# Designing a nanobody against a HicA family toxin

The target was a type II toxin-antitoxin system HicA family toxin from Streptomyces.

Target sequence: MKRRDLMKRLKQIAAEKEVDFTGPEGSGRGRHETYKIGAVKVHVPRHSEIAEGTAESIIRTAVSTPSSRAKKGRTE

Starting nanobody, numbered sequentially along the chain: EVQLVESGGGLVQAGGSLRLSCAASGFDSYDDDTDWYRQAPGKQRVVVASIFDRDNTNYSNSVKGRFTISRDNAKNTVYLQMNSLKPEDTAVYYCAADDLGYTGGGYFYWGQGTQVTVSS

Computed backbone of the complex, before any changes:
């Protein structure tokens, strides 16, 4: 998976969950960049191609972020 | 080297509008993705708007419907049109580019930032 496509997905997940997308935390020169989706941290490698298993793990972590929208008591 | 130059910040009254510009130069990147971030006093930098590919956009919930990101490919410039400004929009605004580049060893680049102050 291209890193740009992973980053796009992470920003879309944050928007869908109505939480902030924060980062990178630091100078932007490390092997990994740390971002937050709400309060949940994800560590994204600084490679143009990211192994599919790594990308899937990062996405699963992001999707596990509690949605602020769920707190509004929709259809419950 | 890659350079990002922001402009268009200033002092504006609540309800007013501003348009920020981010002119990019020195890119040898095949990645067109650009973000606008903001950092309010005492807060972390957060993404407020992103443009992917040609016109695929994403906005934070706090600015959706009020801010519009757009791009002029001929000038290699990204804009943020900010309407219906509120005091809570007061922050330093940064454009950012992630130069992953061909080499895979590129850097994350920020502009110097432009101050936006919204008074009531």
């Amino acid at each position: 998976m291209k890193r740009r496509d992973l980053m796009k997905r992470l920003k879309q997940i944050a928007a869908e969950k109505e939480v902030d997308f924060t980062g990178p935390e630091g100078s932007g020169r490390g092997r990994h960049e740390t971002y937050k989706i709400g309060a949940v941290k994800v560590h994204v490698p600084r490679h143009s191609e990211i192994a599919e298993g790594t990308a899937e793990s990062i996405i699963r972590t992001a999707v596990s972020t509690p949605s602020s929208r769920a707190k509004k008591g929709r259809t419950e | 080297e890659v350079q990002l130059v922001e402009s268009g910040g200033g002092l504006v009254q609540a309800g007013g509008s501003l348009r920020l510009s981010c002119a990019a130069s020195g890119f040898d990147s095949y990645d067109d993705d650009t973000d606008w971030y903001r950092q309010a006093p005492g807060k972390q930098r957060v993404v407020v708007a992103s443009i992917f590919d040609r016109d695929n956009t994403n906005y934070s919930n706090s600015v959706k419907g009020r801010f519009t990101i757009s791009r002029d490919n001929a000038k290699n410039t990204v804009y943020l049109q900010m309407n219906s400004l509120k005091p809570e929009d007061t922050a330093v605004y940064y454009c950012a580019a992630d130069d992953l580049g061909y080499t895979g060893g590129g850097y994350f680049y920020w502009g110097q930032g432009t101050q936006v102050t919204v008074s009531s």

Nothing was measured at the bench: all structures and effects on binding were computed.

## The CDR1 and CDR3 loops

The first step was Asp35Trp/Asp98Trp. The binder's Asp35 had formed a salt bridge with target Lys11, and its Asp98 with target Arg3 and Arg46. The calculation strongly disfavored the pair relative to the parent, here the starting design. No reliable pose emerged, plausibly because bulky, neutral rings could not replace the charge pairing.

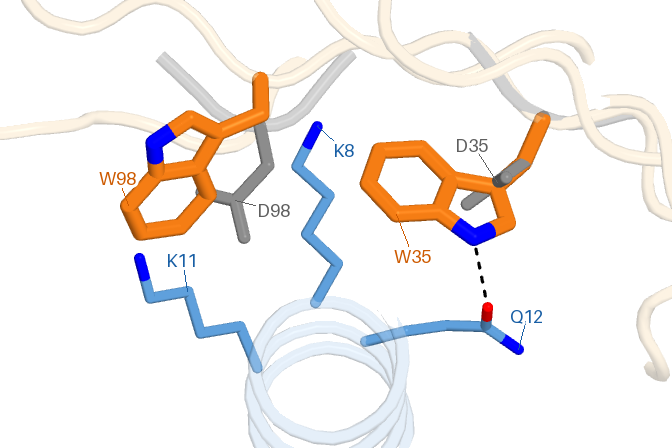
Asp35Trp/Asp98Trp near target Lys8, Lys11 and Gln12, with the old binder overlaid on the new pose, old side chains gray, new ones orange and target residues blue. Each close-up shows one of several predicted models, with close polar atoms joined by dashes; a bond that most other predictions lack is treated as absent in the text.

Next, Asp35Trp/Tyr107Asp changed the same partner of Lys11 and a tyrosine that had rested against target Arg29. It was predicted to weaken binding greatly. The model could not place the binder with confidence, and either mutation could have been responsible.

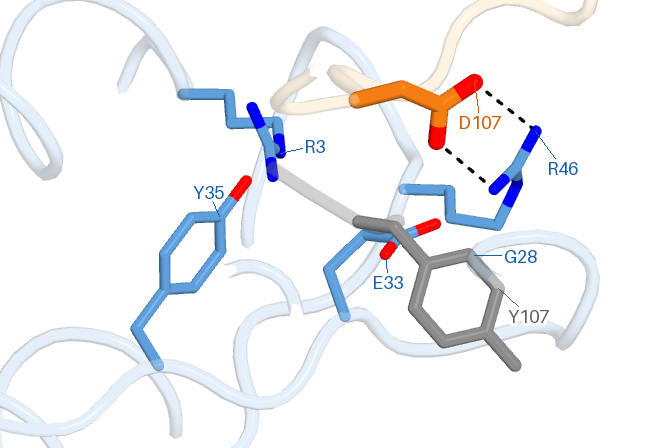
Tyr107Asp in overlay, with target Arg3, Glu33 and Arg46.

Tyr30Ser/Leu100Tyr replaced a tyrosine with no lasting target contact and a leucine lying against target Arg3. This was predicted to be harmless, and the parent was retained. Tyr100 touched target Arg3 and Ser48, perhaps offsetting lost contacts with target Arg4, Arg29 and Arg46.

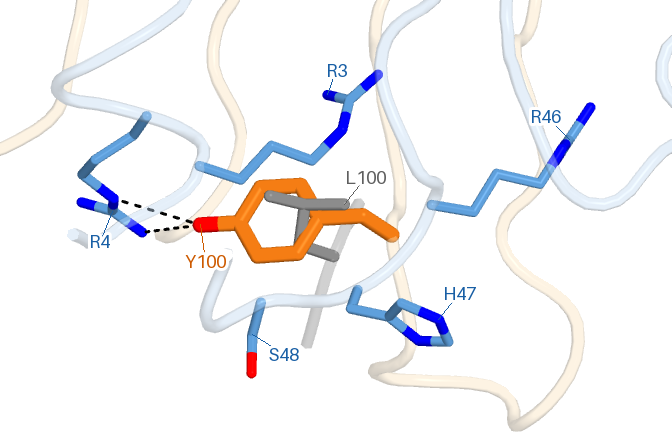
Leu100Tyr with target Arg3, Arg4 and Ser48.

Then came Ser50Asn/Leu100Ile/Gly104Asn. Besides Leu100 on Arg3, Ser50 had grazed target Lys11, and Gly104 the target's Arg46 to Ser48 stretch. The predicted effect was strongly negative. With the pose uncertain, the contacts offered no explanation.

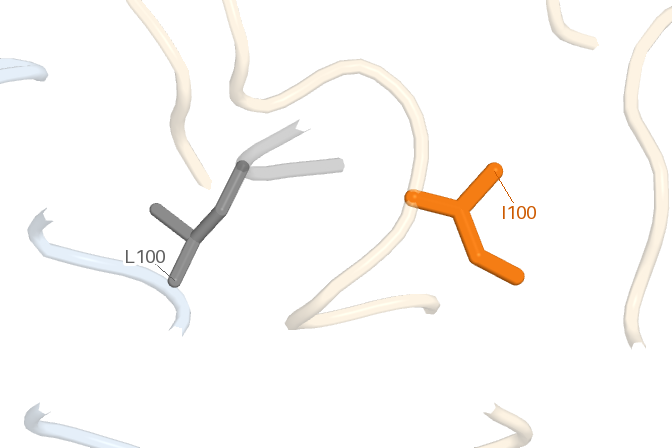
Leu100Ile in overlay, with no target residue near enough to draw.

Asp35Asn/Tyr107Phe altered the partners of target Lys11 and Arg29, removing a charge and a hydroxyl. By the model, this variant was far less likely to bind. Its placement was unresolved. Asparagine is about the size of aspartate, so the charge probably mattered, although Phe107 may have contributed.

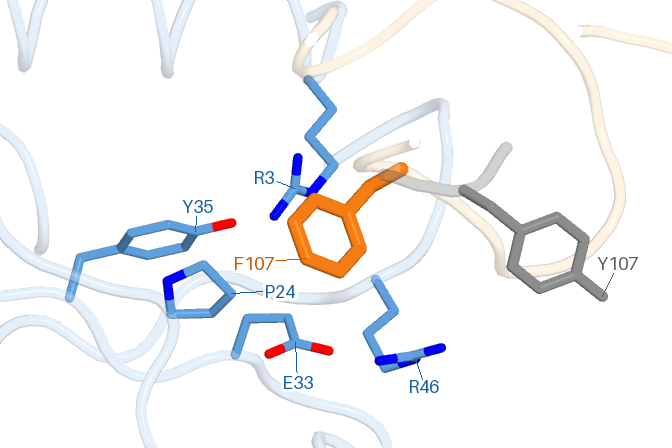
Tyr107Phe in overlay, with target Arg3, Pro24 and Arg46.

## Around the target's Lys11 helix and Pro24 loop

Phe52Tyr/Phe108His changed a ring lying on target Lys8 and Lys11 and another on target Pro24. The calculation disfavored it heavily. No dependable pose remained, and added polarity may have suited one or both sites poorly.

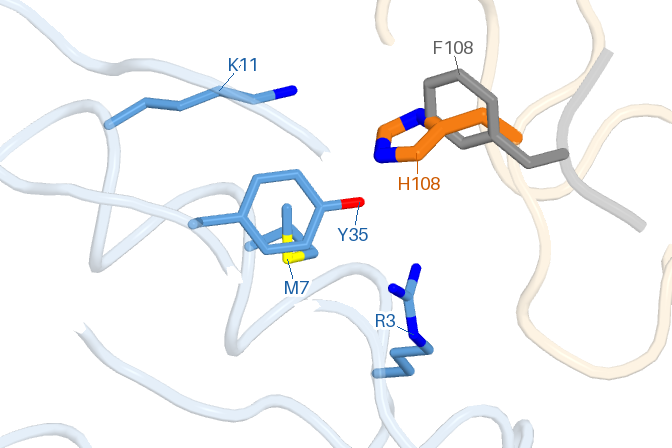
Phe108His in overlay, with target Met7, Lys11 and Tyr35.

Phe52Trp/Tyr107Asp enlarged the ring on those lysines and put an acid in place of the ring on target Arg29. Binding was predicted to weaken. The pose was again doubtful, leaving extra bulk and lost aromatic packing as possible causes.

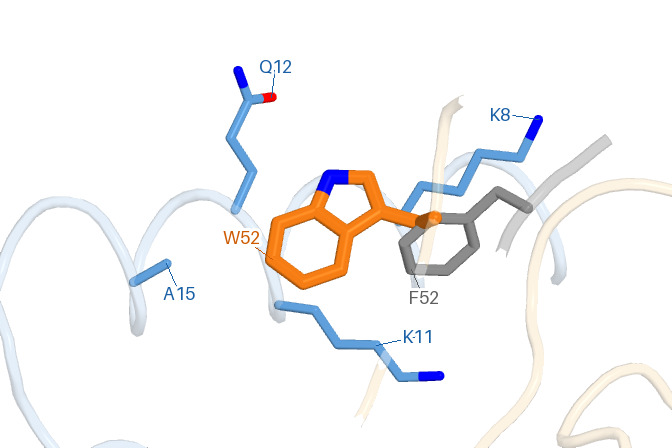
Phe52Trp with target Lys8, Lys11, Gln12 and Ala15.

In Asp35Tyr/Leu100Tyr, tyrosines replaced the partners of target Lys11 and Arg3. The step was predicted to be very harmful, and it yielded no trustworthy pose. Since Tyr100 had been tolerated earlier, suspicion fell on the loss of Asp35.

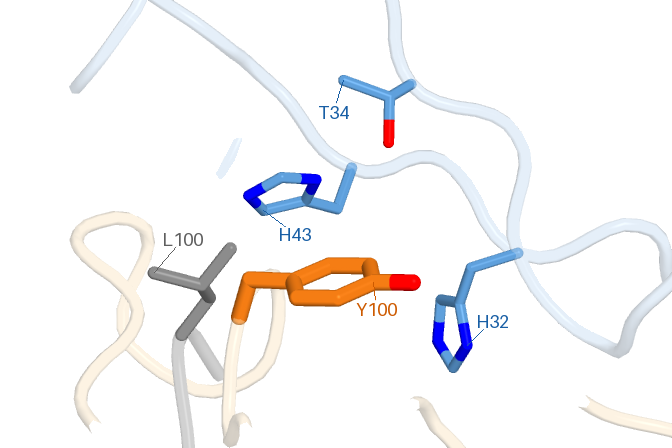
Leu100Tyr in overlay, with target His32, Thr34 and His43.

Asp32His/Phe108Met exchanged an aspartate that had brushed target Arg4 and the ring on target Pro24. The calculation favored it, and it became the parent. His32 still only brushed Arg4, while Met108 kept Pro24 and also reached the target's Tyr35. A flexible, nonpolar chain may have fitted this patch better, though the mutations were not tested apart. Elsewhere, binder Asp53 and Asp98 lost their salt bridges to Arg4 and Arg46, respectively.

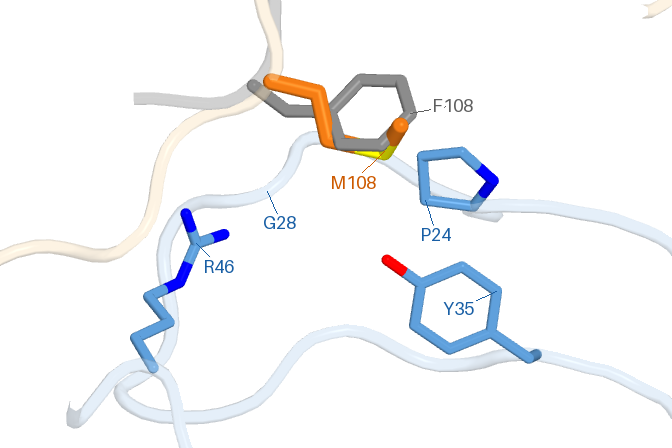
Phe108Met with target Pro24, Gly28, Tyr35 and Arg46.

Tyr30Ser/Asn58Leu followed. Tyr30 had skimmed target Arg4, and Asn58 had hydrogen-bonded to the backbone of target Lys11. The pair was predicted to strengthen binding and was carried forward. Ser30 made no regular contact, but Leu58 lay against target Lys11, Gln12 and Ala15. Nonpolar packing along that helix probably outweighed the lost hydrogen bond, although Ser30 could have played a part.

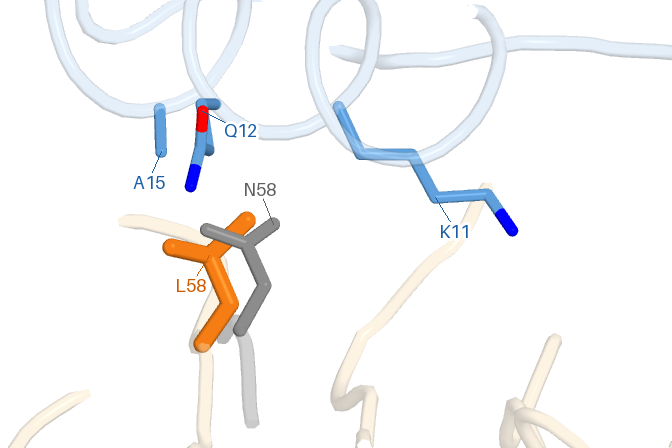
Asn58Leu with target Lys11, Gln12 and Ala15.

Leu58Val/Tyr107Asn shortened that helix-facing leucine and replaced a tyrosine now just grazing target Glu33 and Arg46. The predicted effect was negative. Val58 kept only Gln12, and Asn107 made slight contact with Arg46. Valine was probably too short to cover the same stretch of helix.

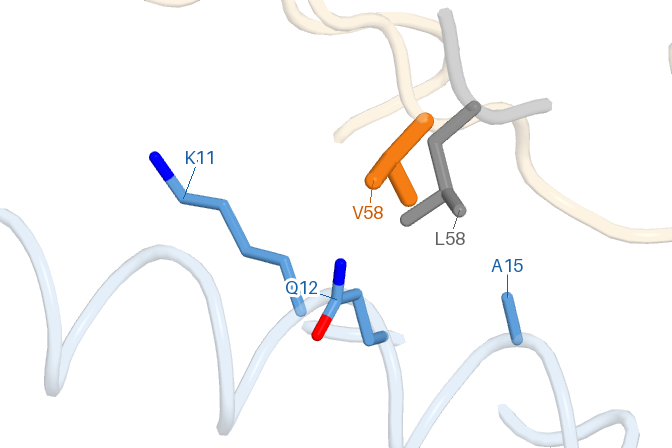
Leu58Val with target Lys11, Gln12 and Ala15.

## CDR3 and the target's Arg3 and Arg46

Asp31Ile/Tyr107Trp changed the same tyrosine and a residue that had made a backbone hydrogen bond with target Arg4. The model found it less likely to bind. Neither new residue held a contact, and the links from binder Asp98 to target Arg3 and binder Gln44 to target Glu25 disappeared, which may explain the decline.

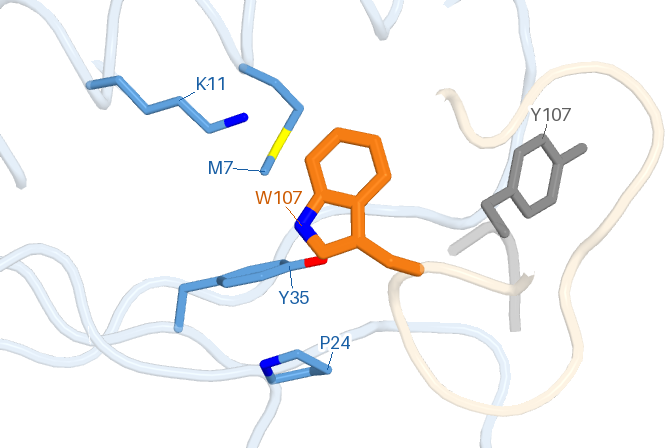
Tyr107Trp in overlay, with target Met7, Pro24 and Tyr35.

Asp31Glu/Thr103Asp/Tyr107His revisited those positions, along with a threonine that had no regular partner. The predicted effect was neutral, so the parent stood. Glu31 kept the backbone bond, Asp103 stayed free, His107 grazed Glu33 and Arg46, and binder Asp99 now touched target Ser48. Much the same contacts apparently gave much the same result.

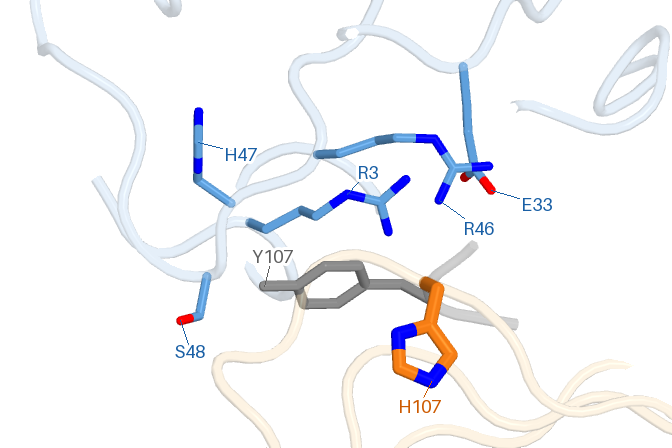
Tyr107His with target Arg3, Glu33 and Arg46.

In Asp98Asn/Gly105Val, the aspartate had been paired with target Arg3, and the glycine had lightly touched target Arg46. The step was predicted to be harmful. Val105 remained marginal and Asn98 lost hold of the target, pointing to the missing charge as the likelier cause.

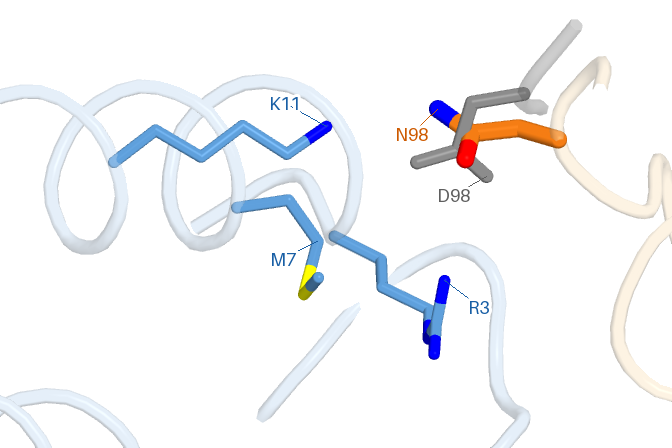
Asp98Asn with target Arg3, Met7 and Lys11.

Ser29Val/Asp55Gly/Gly106Leu replaced two residues without lasting contacts and a glycine that had skimmed target Glu33 and Arg46. It was predicted to be helpful and became the parent. Val29 and Gly55 remained unengaged, while Leu106 settled against target Ser48. Binder Asp98 regained Arg46 and Asp99 formed a salt bridge with Arg3, although binder Asp33 lost its bridge to Arg4. Leucine may have steadied CDR3 with its acids facing the arginines, but no variant isolated it.

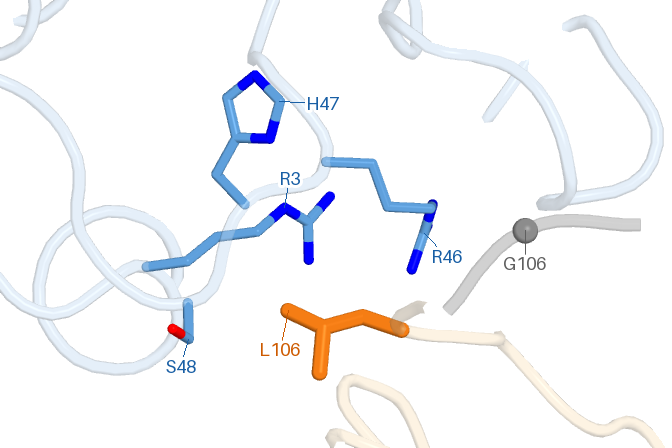
Gly106Leu in overlay, with target Arg3, Arg46, His47 and Ser48.

Leu100Tyr/Gly105Lys altered positions that had no persistent contact in this parent. The calculation strongly disfavored it. Tyr100 leaned on target Arg4, Lys105 found no partner, and Asp98 lost its salt bridges to Arg3 and Arg46. The tyrosine may have drawn the loop away, or the lysine may have been repelled by this basic surface.

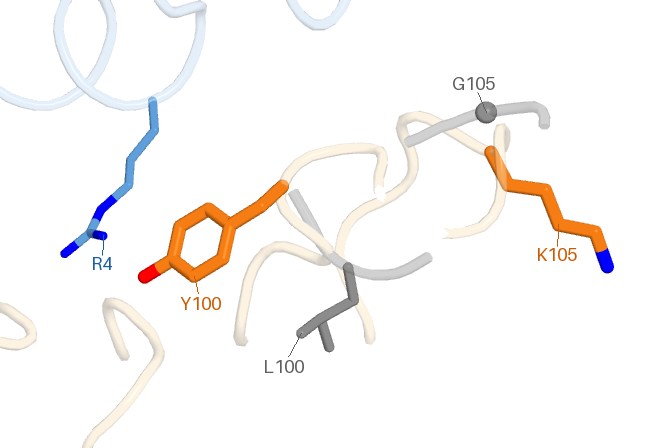
Leu100Tyr/Gly105Lys in overlay, with target Arg4.

Asp99Tyr/Leu106Tyr/Tyr107Asn replaced the partners of target Arg3, Ser48 and Arg29, respectively. Binding was predicted to weaken sharply. Tyr106 hydrogen-bonded to Arg3 and lay against it and Arg46, but Tyr99 and Asn107 held nothing. Asp98 lost its salt bridges, and binder Tyr37 its hydrogen bond to target Gly23. The new ring apparently could not make up for these losses.

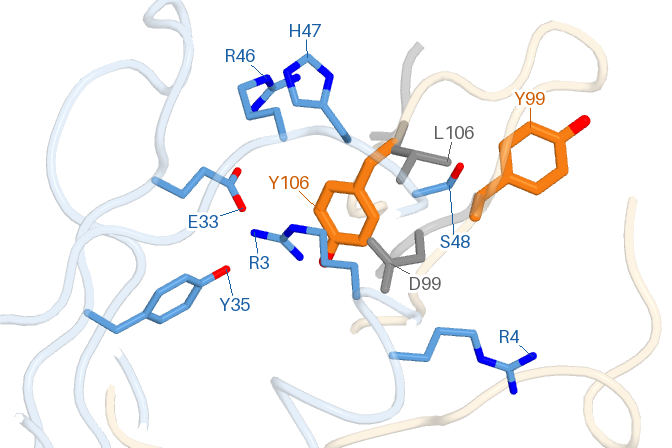
Asp99Tyr/Leu106Tyr with target Arg3, Arg46 and Ser48.

Asp28Thr/Leu100Tyr changed residues that had not consistently engaged the target. The predicted effect was strongly negative. The pose shifted, Thr28 stayed free, and Tyr100 again lay on Arg4 while Asp98 lost Arg3 and Arg46. New salt bridges to Arg4 did not appear to compensate. Tyr100, tolerated in the starting design, seemed to conflict with this parent's loop arrangement.

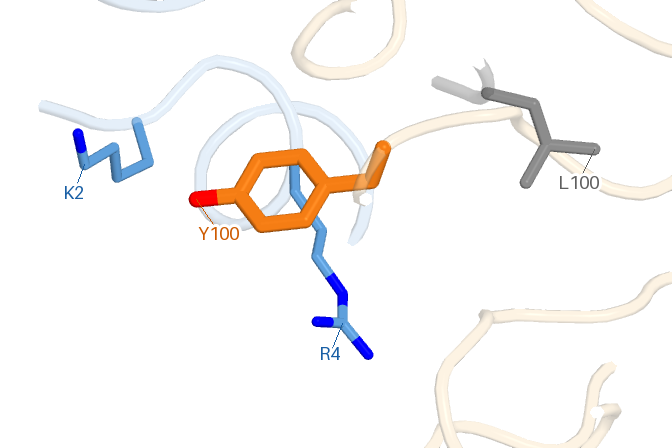
Leu100Tyr in overlay, with target Lys2 and Arg4.

## The whole interface

The best design combined Ser29Val/Tyr30Ser/Asp32His/Asp55Gly/Asn58Leu/Gly106Leu/Phe108Met. The calculation strongly favored it over the start, and its interface was modelled with confidence.

Final sequence: EVQLVESGGGLVQAGGSLRLSCAASGFDVSDHDTDWYRQAPGKQRVVVASIFDRGNTLYSNSVKGRFTISRDNAKNTVYLQMNSLKPEDTAVYYCAADDLGYTGGLYMYWGQGTQVTVSS

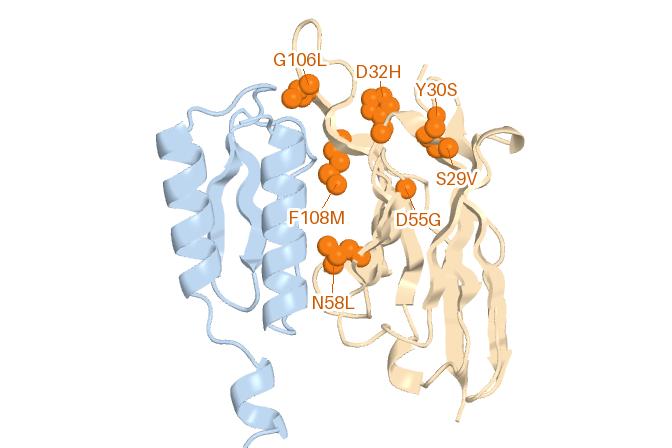
The final complex, with the target pale blue, the binder pale orange and side chains that differ from the start as orange spheres.

So what did this target want? The predictions favored acids facing its basic residues: binder Asp35 at Lys11, Asp98 at Arg3 and Arg46, and Asp99 at Arg3. Around these they favored nonpolar or aromatic packing, with Phe52 on target Lys8, Leu58 along the same helix, Leu106 on Ser48, Tyr107 on Arg29, and Met108 on Pro24 and Gly28.

The framework, never mutated, carried the rest. Its Tyr37, Gln44 to Val47, Asn61 and Trp110 lined the target's Glu18 to Pro24 stretch through packing and backbone hydrogen bonds.

Because mutations always came in groups, the lessons for single positions remained inferences. The predictions argued against removing those acids, shortening Leu58, making Phe52 larger or more polar, and placing tyrosine at position 100 in the final CDR3.